Engineer: The target is an Rrf2 family transcriptional regulator from Acidobacteriota.

Target sequence: MKGSAKGRYGLQLMVELALQAGRGPILVDAIAGRQGLPPKFLRVLLGSLKTAGLVKVQRGPSGGCELARHPSHISALEVLETLEGRLGGLSLPPDATHGARAVRELWTRSTEAARAVLKATTLADLATRQQALEVDSHGYSI

Starting minibinder: SDNLTPEEIERALDLFARYFDTLARLKREGDEERIKELEKKFKRFNESDSEEAFEEAKSLLDKFEQ

In silico complex, binder last:
Amino acid sequence: MKGSAKGRYGLQLMVELALQAGRGPILVDAIAGRQGLPPKFLRVLLGSLKTAGLVKVQRGPSGGCELARHPSHISALEVLETLEGRLGGLSLPPDATHGARAVRELWTRSTEAARAVLKATTLADLATRQQALEVDSHGYSI
Amino acid sequence: SDNLTPEEIERALDLFARYFDTLARLKREGDEERIKELEKKFKRFNESDSEEAFEEAKSLLDKFEQ
């Protein structure tokens, strides 16, 4: 399954907000600097996420962005489907044969399994895993 | 800036998606000259919501995707 840049970076942005949860609004430019992404890209991405009720965005010099809900209550699936639309569309010919039906069944099961993993994975889970991976990287060199 | 319509937001996201795909391809090819040109042109798009900045960036991506 190939994700678009907006799904990948959107989820990455949401994980960054989860890592900062409870610390007040975060400036978009600070996130952009940390993630190595254009600030405008993040601003337009936040526009979509705000419209979906996943982030709050405040304007002005003391403004910024933050998650609209606790990170344990936002799944990776919710983020990805907000940005990409429903995952797992299957483009097969009309089922004129048993072979087409079996392949369609397999594709549906595979898609549903992938969606189940994403639905079970919260932003809190990803933030925790991200922190663990950063510690391992840091402790690798000696 | 804050005044982008939903349509302007969506087209900007689509343009950025094309930018990232093109940049990744050029990096794999080692085409440093086109990488510089792409990043320079998108700098203006990053700093401006003007139609001109959008059209310049889109035009460059159209050229590089042929």

Analyst: All structures and binding outcomes here are computed, not measured.

Engineer: The first round is Leu4Tyr/Phe16Tyr. The binder's loop residue Leu4 grazes target Val44, while Phe16 in helix 1 rests against target Pro38, Lys40 and Phe41. Does this improve, impair or maintain binding?

Analyst: It is predicted to improve binding, and both substitutions carry forward. Tyr4 packs against target Val44, perhaps thanks to its longer reach, while Tyr16 keeps target Pro38 and Phe41. The binder's Glu10 loses its salt bridge to target Lys6.

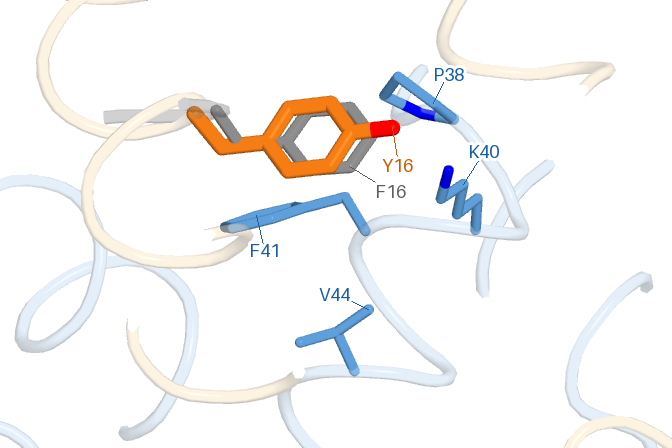
Phe16Tyr, with the old side chain gray, the new orange, and target Pro38, Lys40, Phe41 and Val44 blue. The close-ups each come from a single predicted structure, whose polar contacts are dashed; the text goes by what most predictions agree on, which may be fewer bonds.

Engineer: Ala17 in helix 1 brushes target Ala5; Phe54 in helix 3 has no steady contact. Does Ala17Ser/Phe54Tyr make the binder stickier?

Analyst: Yes, it is predicted to be stickier and becomes the running best. Ser17 skims target Ser4, Ala5 and Lys6, Tyr54 stays unengaged, and binder Asp14 loses its salt bridge to target Lys6. These contacts don't explain the gain.

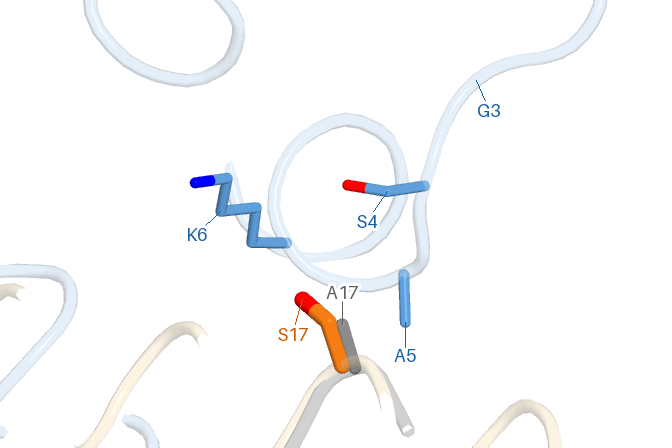
Ala17Ser beside target Ser4, Ala5 and Lys6.

Engineer: In helix 2, Phe45 holds target Lys40 through packing and a backbone hydrogen bond, and Asn46 meets target Pro38. True or false: Phe45Lys/Asn46Thr would boost affinity.

Analyst: False; predicted affinity falls sharply. Both positions disengage and the binder sits differently. Lysine may be repelled by target Lys40.

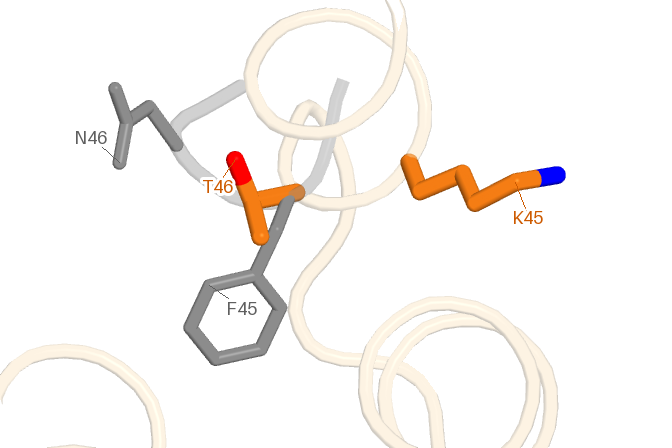
Phe45Lys/Asn46Thr, with the old binder overlaid on the new pose.

Engineer: Asn46Asp/Phe64Tyr changes that neighbor of target Pro38 and a helix 3 residue without steady contacts. Would dropping it mean missing a better binder?

Analyst: No, drop it; modelled binding declines. Asp46 adds a hydrogen bond to target Lys40's backbone, but binder Ile9 leaves target Ser48. The local gain may cost fit elsewhere.

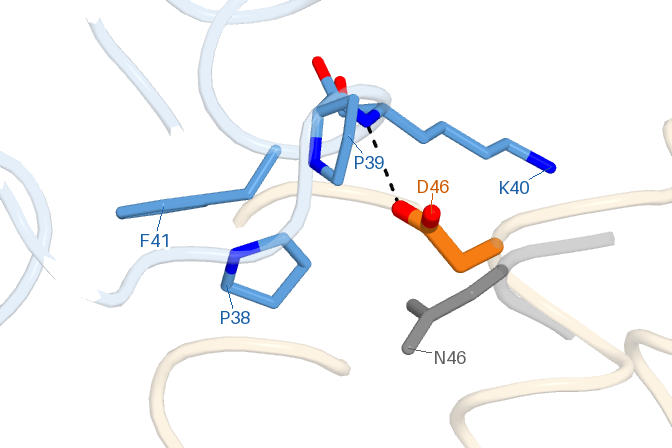
Asn46Asp beside target Pro38 and Lys40.

Engineer: Ser17 lightly touches target Ser4, Ala5 and Lys6; loop residue Asp49 forms a salt bridge with target Lys40. True or false: relative to the running best, Ser17Gln/Asp49Trp would favor binding.

Analyst: False; the prediction strongly disfavors it and finds no reliable placement. Tryptophan cannot pair charges with target Lys40, which may contribute.

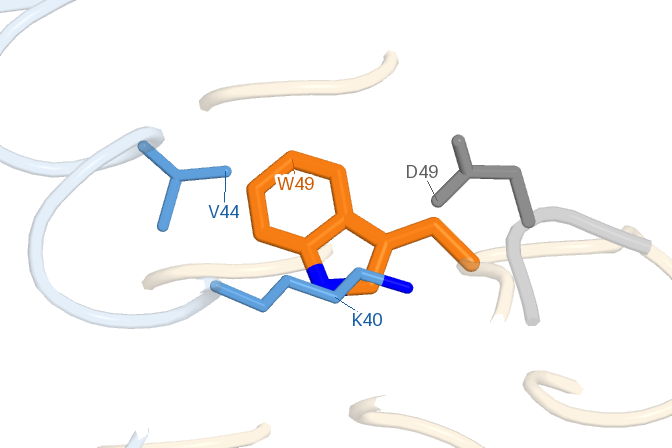
Asp49Trp overlaid on the earlier pose, with target Lys40 and Val44.

Engineer: Loop residues Asp2 and Asp49 pair with target Arg43 and Lys40, respectively. Phe20 in helix 1 covers target Ala5, Tyr9, Leu37 and Phe41, and Asn46 meets target Pro38. Estimate how Asp2Asn/Phe20Leu/Asn46Arg/Asp49Glu affects binding.

Analyst: It is expected to impair binding severely, leaving the pose uncertain. Losing an aromatic ring and adding positive charge near target Lys40 are both plausible causes.

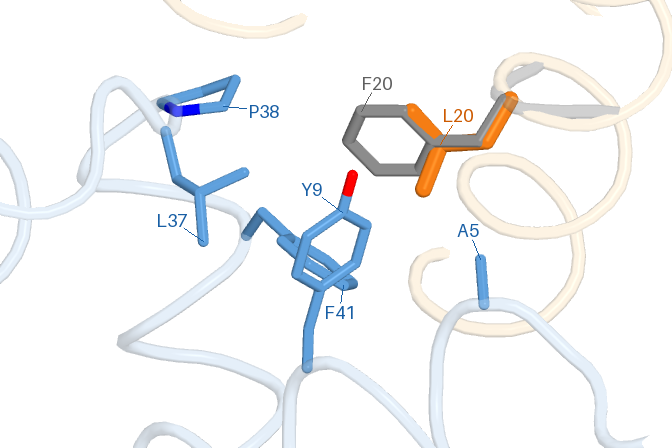
Phe20Leu overlaid on the earlier pose, with target Ala5, Tyr9, Leu37 and Phe41.

Engineer: Ala12 in helix 1 sits against target Val44, and Phe20 covers that patch around target Tyr9. Does Ala12Gly/Phe20Ile make the binder stickier?

Analyst: No, far less sticky in the prediction. The binder shifts, with Gly12 grazing target Pro38 and Phe41, and Ile20 target Gly33 and Gly36. Glycine may loosen the helix, and isoleucine lacks the ring's broad face.

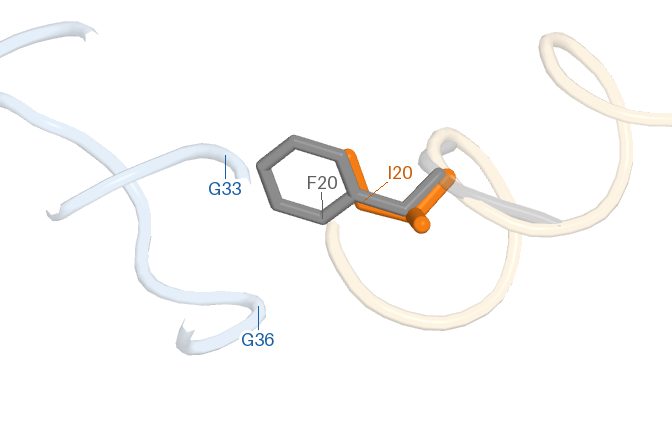
Phe20Ile near target Gly33 and Gly36, with the old binder overlaid on the new pose.

Engineer: Asp2 pairs with target Arg43; Leu13 in helix 1 nestles among target Phe41, Val44 and Leu45. True or false: Asp2Gln/Leu13Val would raise affinity.

Analyst: False; computed affinity drops steeply. Gln2 loses the salt bridge, and Val13 touches target Lys6, Val44 and Leu45 but misses Phe41. Valine may be too short here.

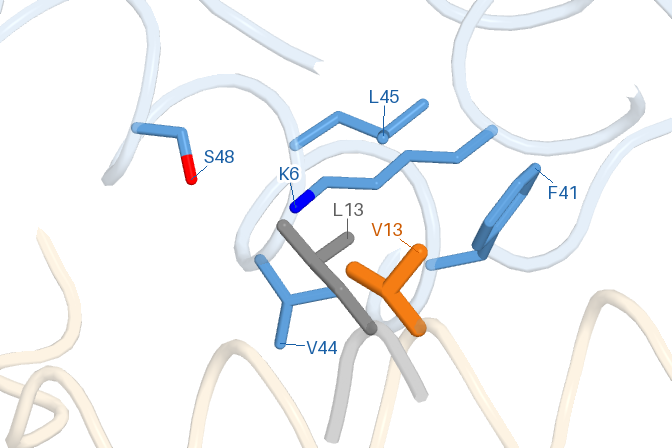
Leu13Val among target Lys6, Phe41, Val44 and Leu45.

Engineer: I'm tempted to drop Leu13Ile/Phe45Leu, which alters that same leucine and the ring against target Lys40. Would I miss a better binder?

Analyst: No, drop it; predicted binding is far weaker, with no dependable pose. Both substitutions stay hydrophobic, suggesting that shape matters at one or both positions.

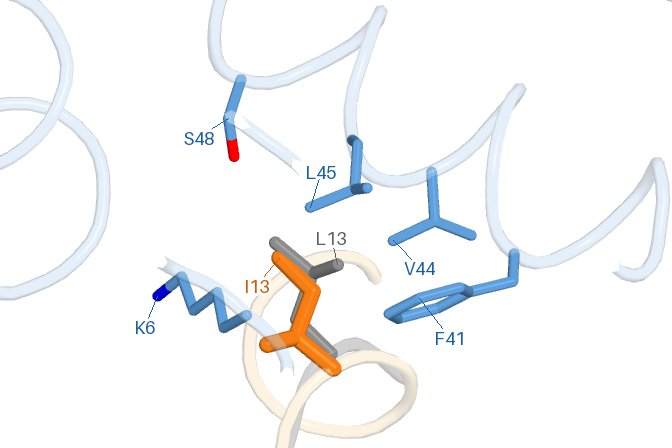
Leu13Ile among target Phe41, Val44 and Leu45.

Engineer: Ala12 touches target Val44, Ser17 skims the region around target Ala5, and Phe45 and Asp49 hold target Lys40. True or false: Ala12Arg/Ser17Asp/Phe45Ile/Asp49Ser would favor binding over the running best.

Analyst: False; binding is expected to suffer greatly, and no convincing arrangement emerges. Arginine may crowd target Val44 while the hold on target Lys40 weakens.

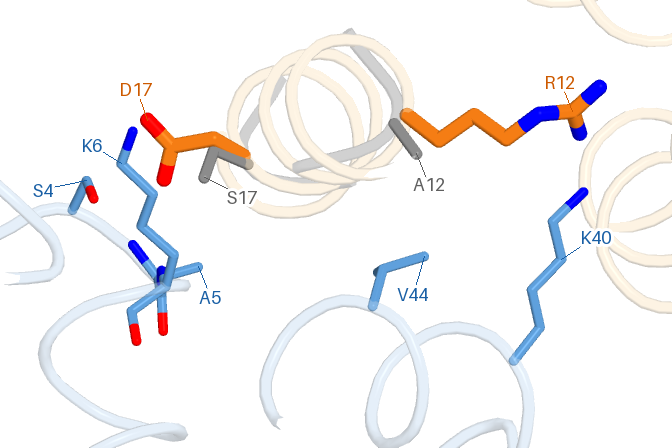
Ala12Arg/Ser17Asp overlaid on the earlier pose, with target Ala5, Lys6 and Val44.

Engineer: Ser17 still skims target Ser4, Ala5 and Lys6, and Phe20 covers the patch around target Tyr9. Lys27 in helix 1 and Lys63 in helix 3 lack steady contacts. Estimate the effect of Ser17Glu/Phe20Tyr/Lys27Glu/Lys63Glu.

Analyst: Predicted binding improves, and all four join the running best. Glu17 packs against target Ser4 and Ala5, hydrogen bonding to the latter's backbone. Tyr20 keeps target Ala5, Tyr9 and Phe41, and binder Tyr4 gains target Arg43. Added negative charge may suit this basic site, though no substitution can take sole credit.

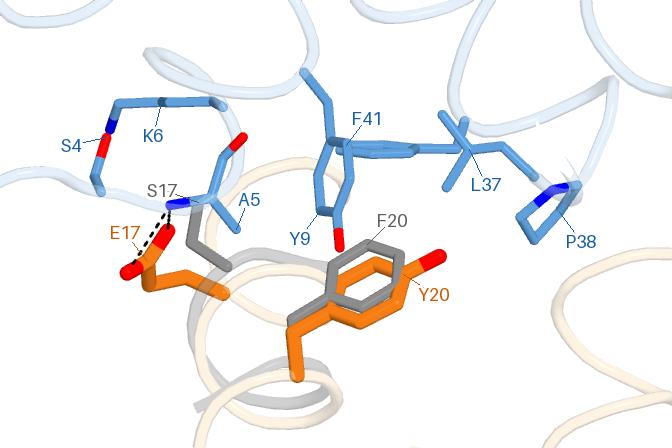
Ser17Glu/Phe20Tyr beside target Ser4, Ala5, Tyr9 and Phe41.

Engineer: Tyr20Lys/Phe45Tyr replaces that ring on target Tyr9 and the one on target Lys40. Is the binder stickier?

Analyst: No, it is modelled as much less sticky, with no trustworthy placement. A charge on the largely nonpolar patch is probably costly, though Tyr45's hydroxyl could also interfere.

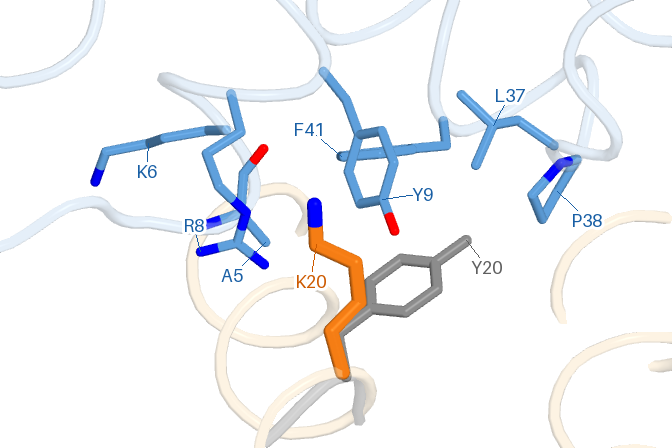
Tyr20Lys overlaid on the earlier pose, with target Ala5, Tyr9 and Phe41.

Engineer: In helix 1, Ile9 lies against target Val44 and Gly47, and Tyr16 against target Phe41. True or false: Ile9Val/Tyr16Trp would boost affinity.

Analyst: False; predicted affinity goes far down. Val9 touches target Val44 and Ser48, Trp16 touches target Pro38 and Phe41, and binder Tyr4 loses target Arg43. Shrinking one side chain while enlarging another may unsettle the helix's fit.

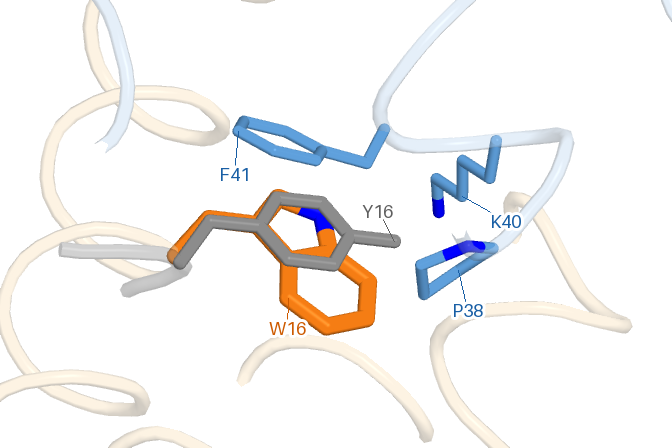
Tyr16Trp beside target Pro38, Lys40 and Phe41.

Engineer: Ile9Leu/Tyr20Leu changes the residue on target Val44 and Gly47 and the ring on target Ala5, Tyr9 and Phe41. Would skipping it cost me a better binder?

Analyst: No, skip it; computed binding declines sharply. Both leucines keep those partners, so the contacts explain little, although binder Tyr4 again loses target Arg43.

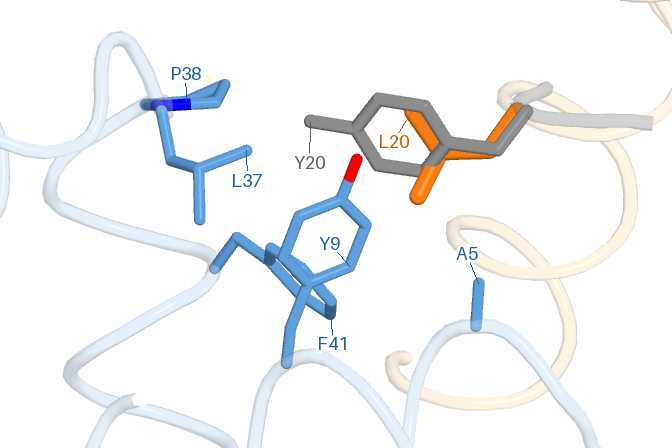
Tyr20Leu beside target Ala5, Tyr9 and Phe41.

Engineer: Ile9 rests on target Val44 and Gly47, and Glu17 bonds to target Ala5's backbone. True or false: against the running best, Ile9Leu/Glu17Met would favor binding.

Analyst: False; it is predicted to disfavor binding heavily. Leu9 keeps its partners, and Met17 touches target Ala5, Lys6 and Phe41 without the hydrogen bond, while binder Leu13 loses target Phe41. The missing bond may matter, but Ile9Leu, shared with the previous round, is also suspect.

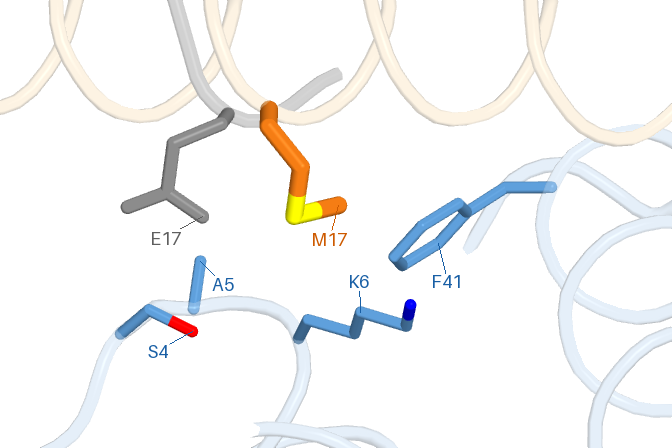
Glu17Met beside target Ser4, Ala5, Lys6 and Phe41.

Engineer: Ala12 abuts target Val44, and Asp49 pairs with target Lys40. Does Ala12Glu/Asp49Pro improve, impair or maintain binding?

Analyst: It is predicted to impair binding greatly, and the pose is unresolved. Glutamate may fit poorly against valine, while proline removes a charge partner and could distort the loop.

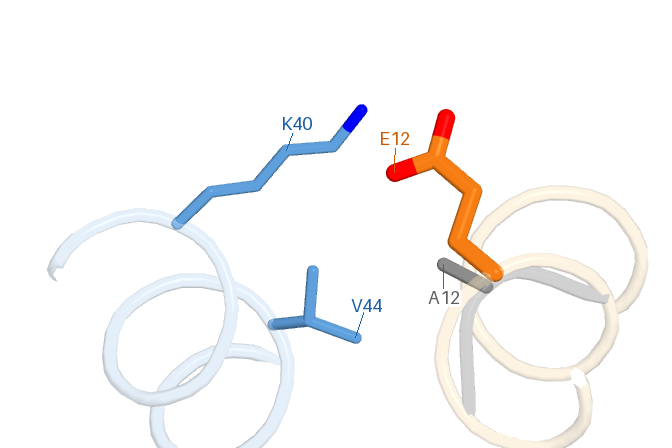
Ala12Glu overlaid on the earlier pose, with target Lys40 and Val44.

Engineer: Tyr4 leans on target Arg43 and Val44, and Asn46 on target Pro38. Does Tyr4Asp/Asn46Phe make the binder stickier?

Analyst: No, it is expected to be far less sticky, with no reliable pose. Aspartate probably cannot replace the ring's packing, and phenylalanine may crowd target Pro38.

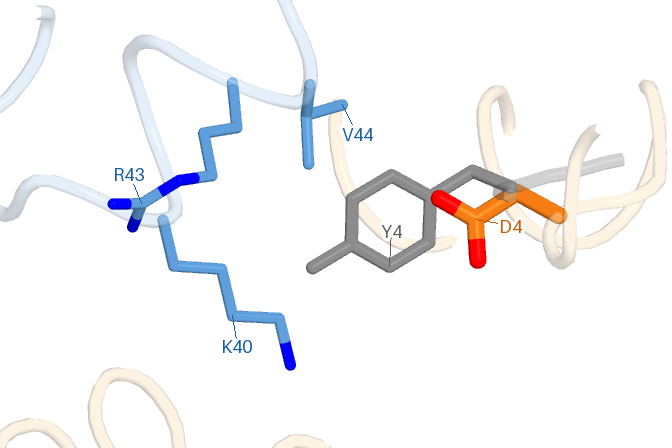
Tyr4Asp overlaid on the earlier pose, with target Arg43 and Val44.

Engineer: Tyr16 contacts target Phe41, and Asn46 target Pro38. True or false: Tyr16Phe/Asn46Ser would raise affinity.

Analyst: False; modelled affinity goes down. Phe16 touches target Pro38, Lys40 and Phe41, but Ser46 only grazes the first two. Serine's shorter reach or the lost tyrosine hydroxyl could be responsible.

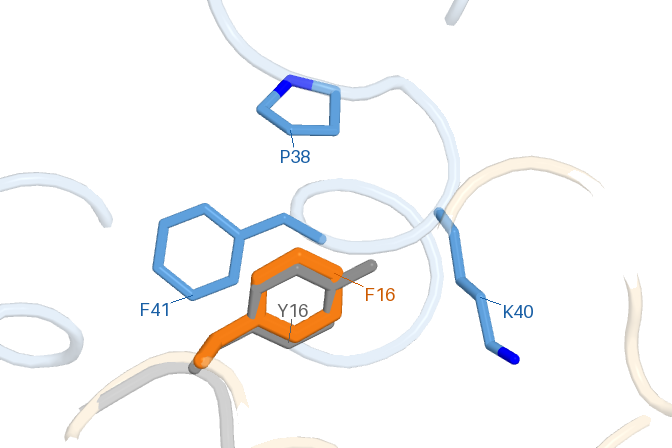
Tyr16Phe beside target Pro38, Lys40 and Phe41.

Engineer: Which design comes out best overall?

Analyst: The one carrying Leu4Tyr/Phe16Tyr/Ala17Glu/Phe20Tyr/Lys27Glu/Phe54Tyr/Lys63Glu. It is predicted to bind far better than the start, with a confidently modelled interface.

Final sequence: SDNYTPEEIERALDLYERYYDTLARLEREGDEERIKELEKKFKRFNESDSEEAYEEAKSLLDEFEQ

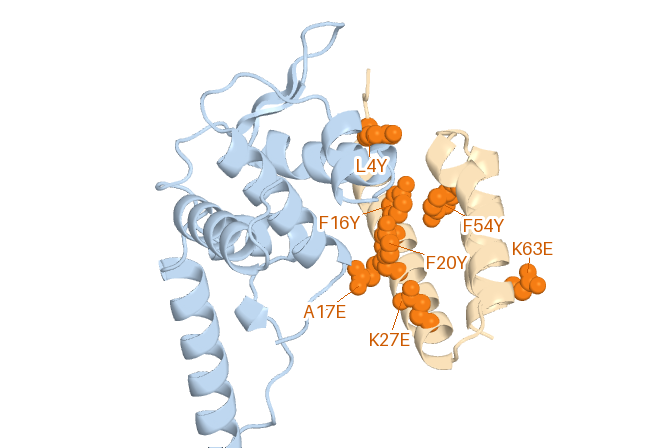
The final complex, with the target pale blue, the binder pale orange and side chains that differ from the start as orange spheres.

Engineer: What does this target want from a binder?

Analyst: The predictions favor a closely fitted hydrophobic face on helix 1: isoleucine at 9, small alanine at 12 and leucine at 13 around target Val44, and tyrosines at 16 and 20 against target Phe41. On either side, binder Tyr4 covers target Arg43 and Val44, and binder Glu17 hydrogen bonds to target Ala5's backbone.

They also favor surrounding target Lys40 with the binder's Phe45 ring, backbone hydrogen bonds from Phe45 and Ser48, and acidic Asp49, while polar Asn46 meets target Pro38.

They argue against losing the rings at 4, 20 or 45, placing large charged residues at 12, removing the acid at 49, or treating similar hydrophobic side chains as interchangeable. Because every round combines substitutions, each single-position preference remains an inference.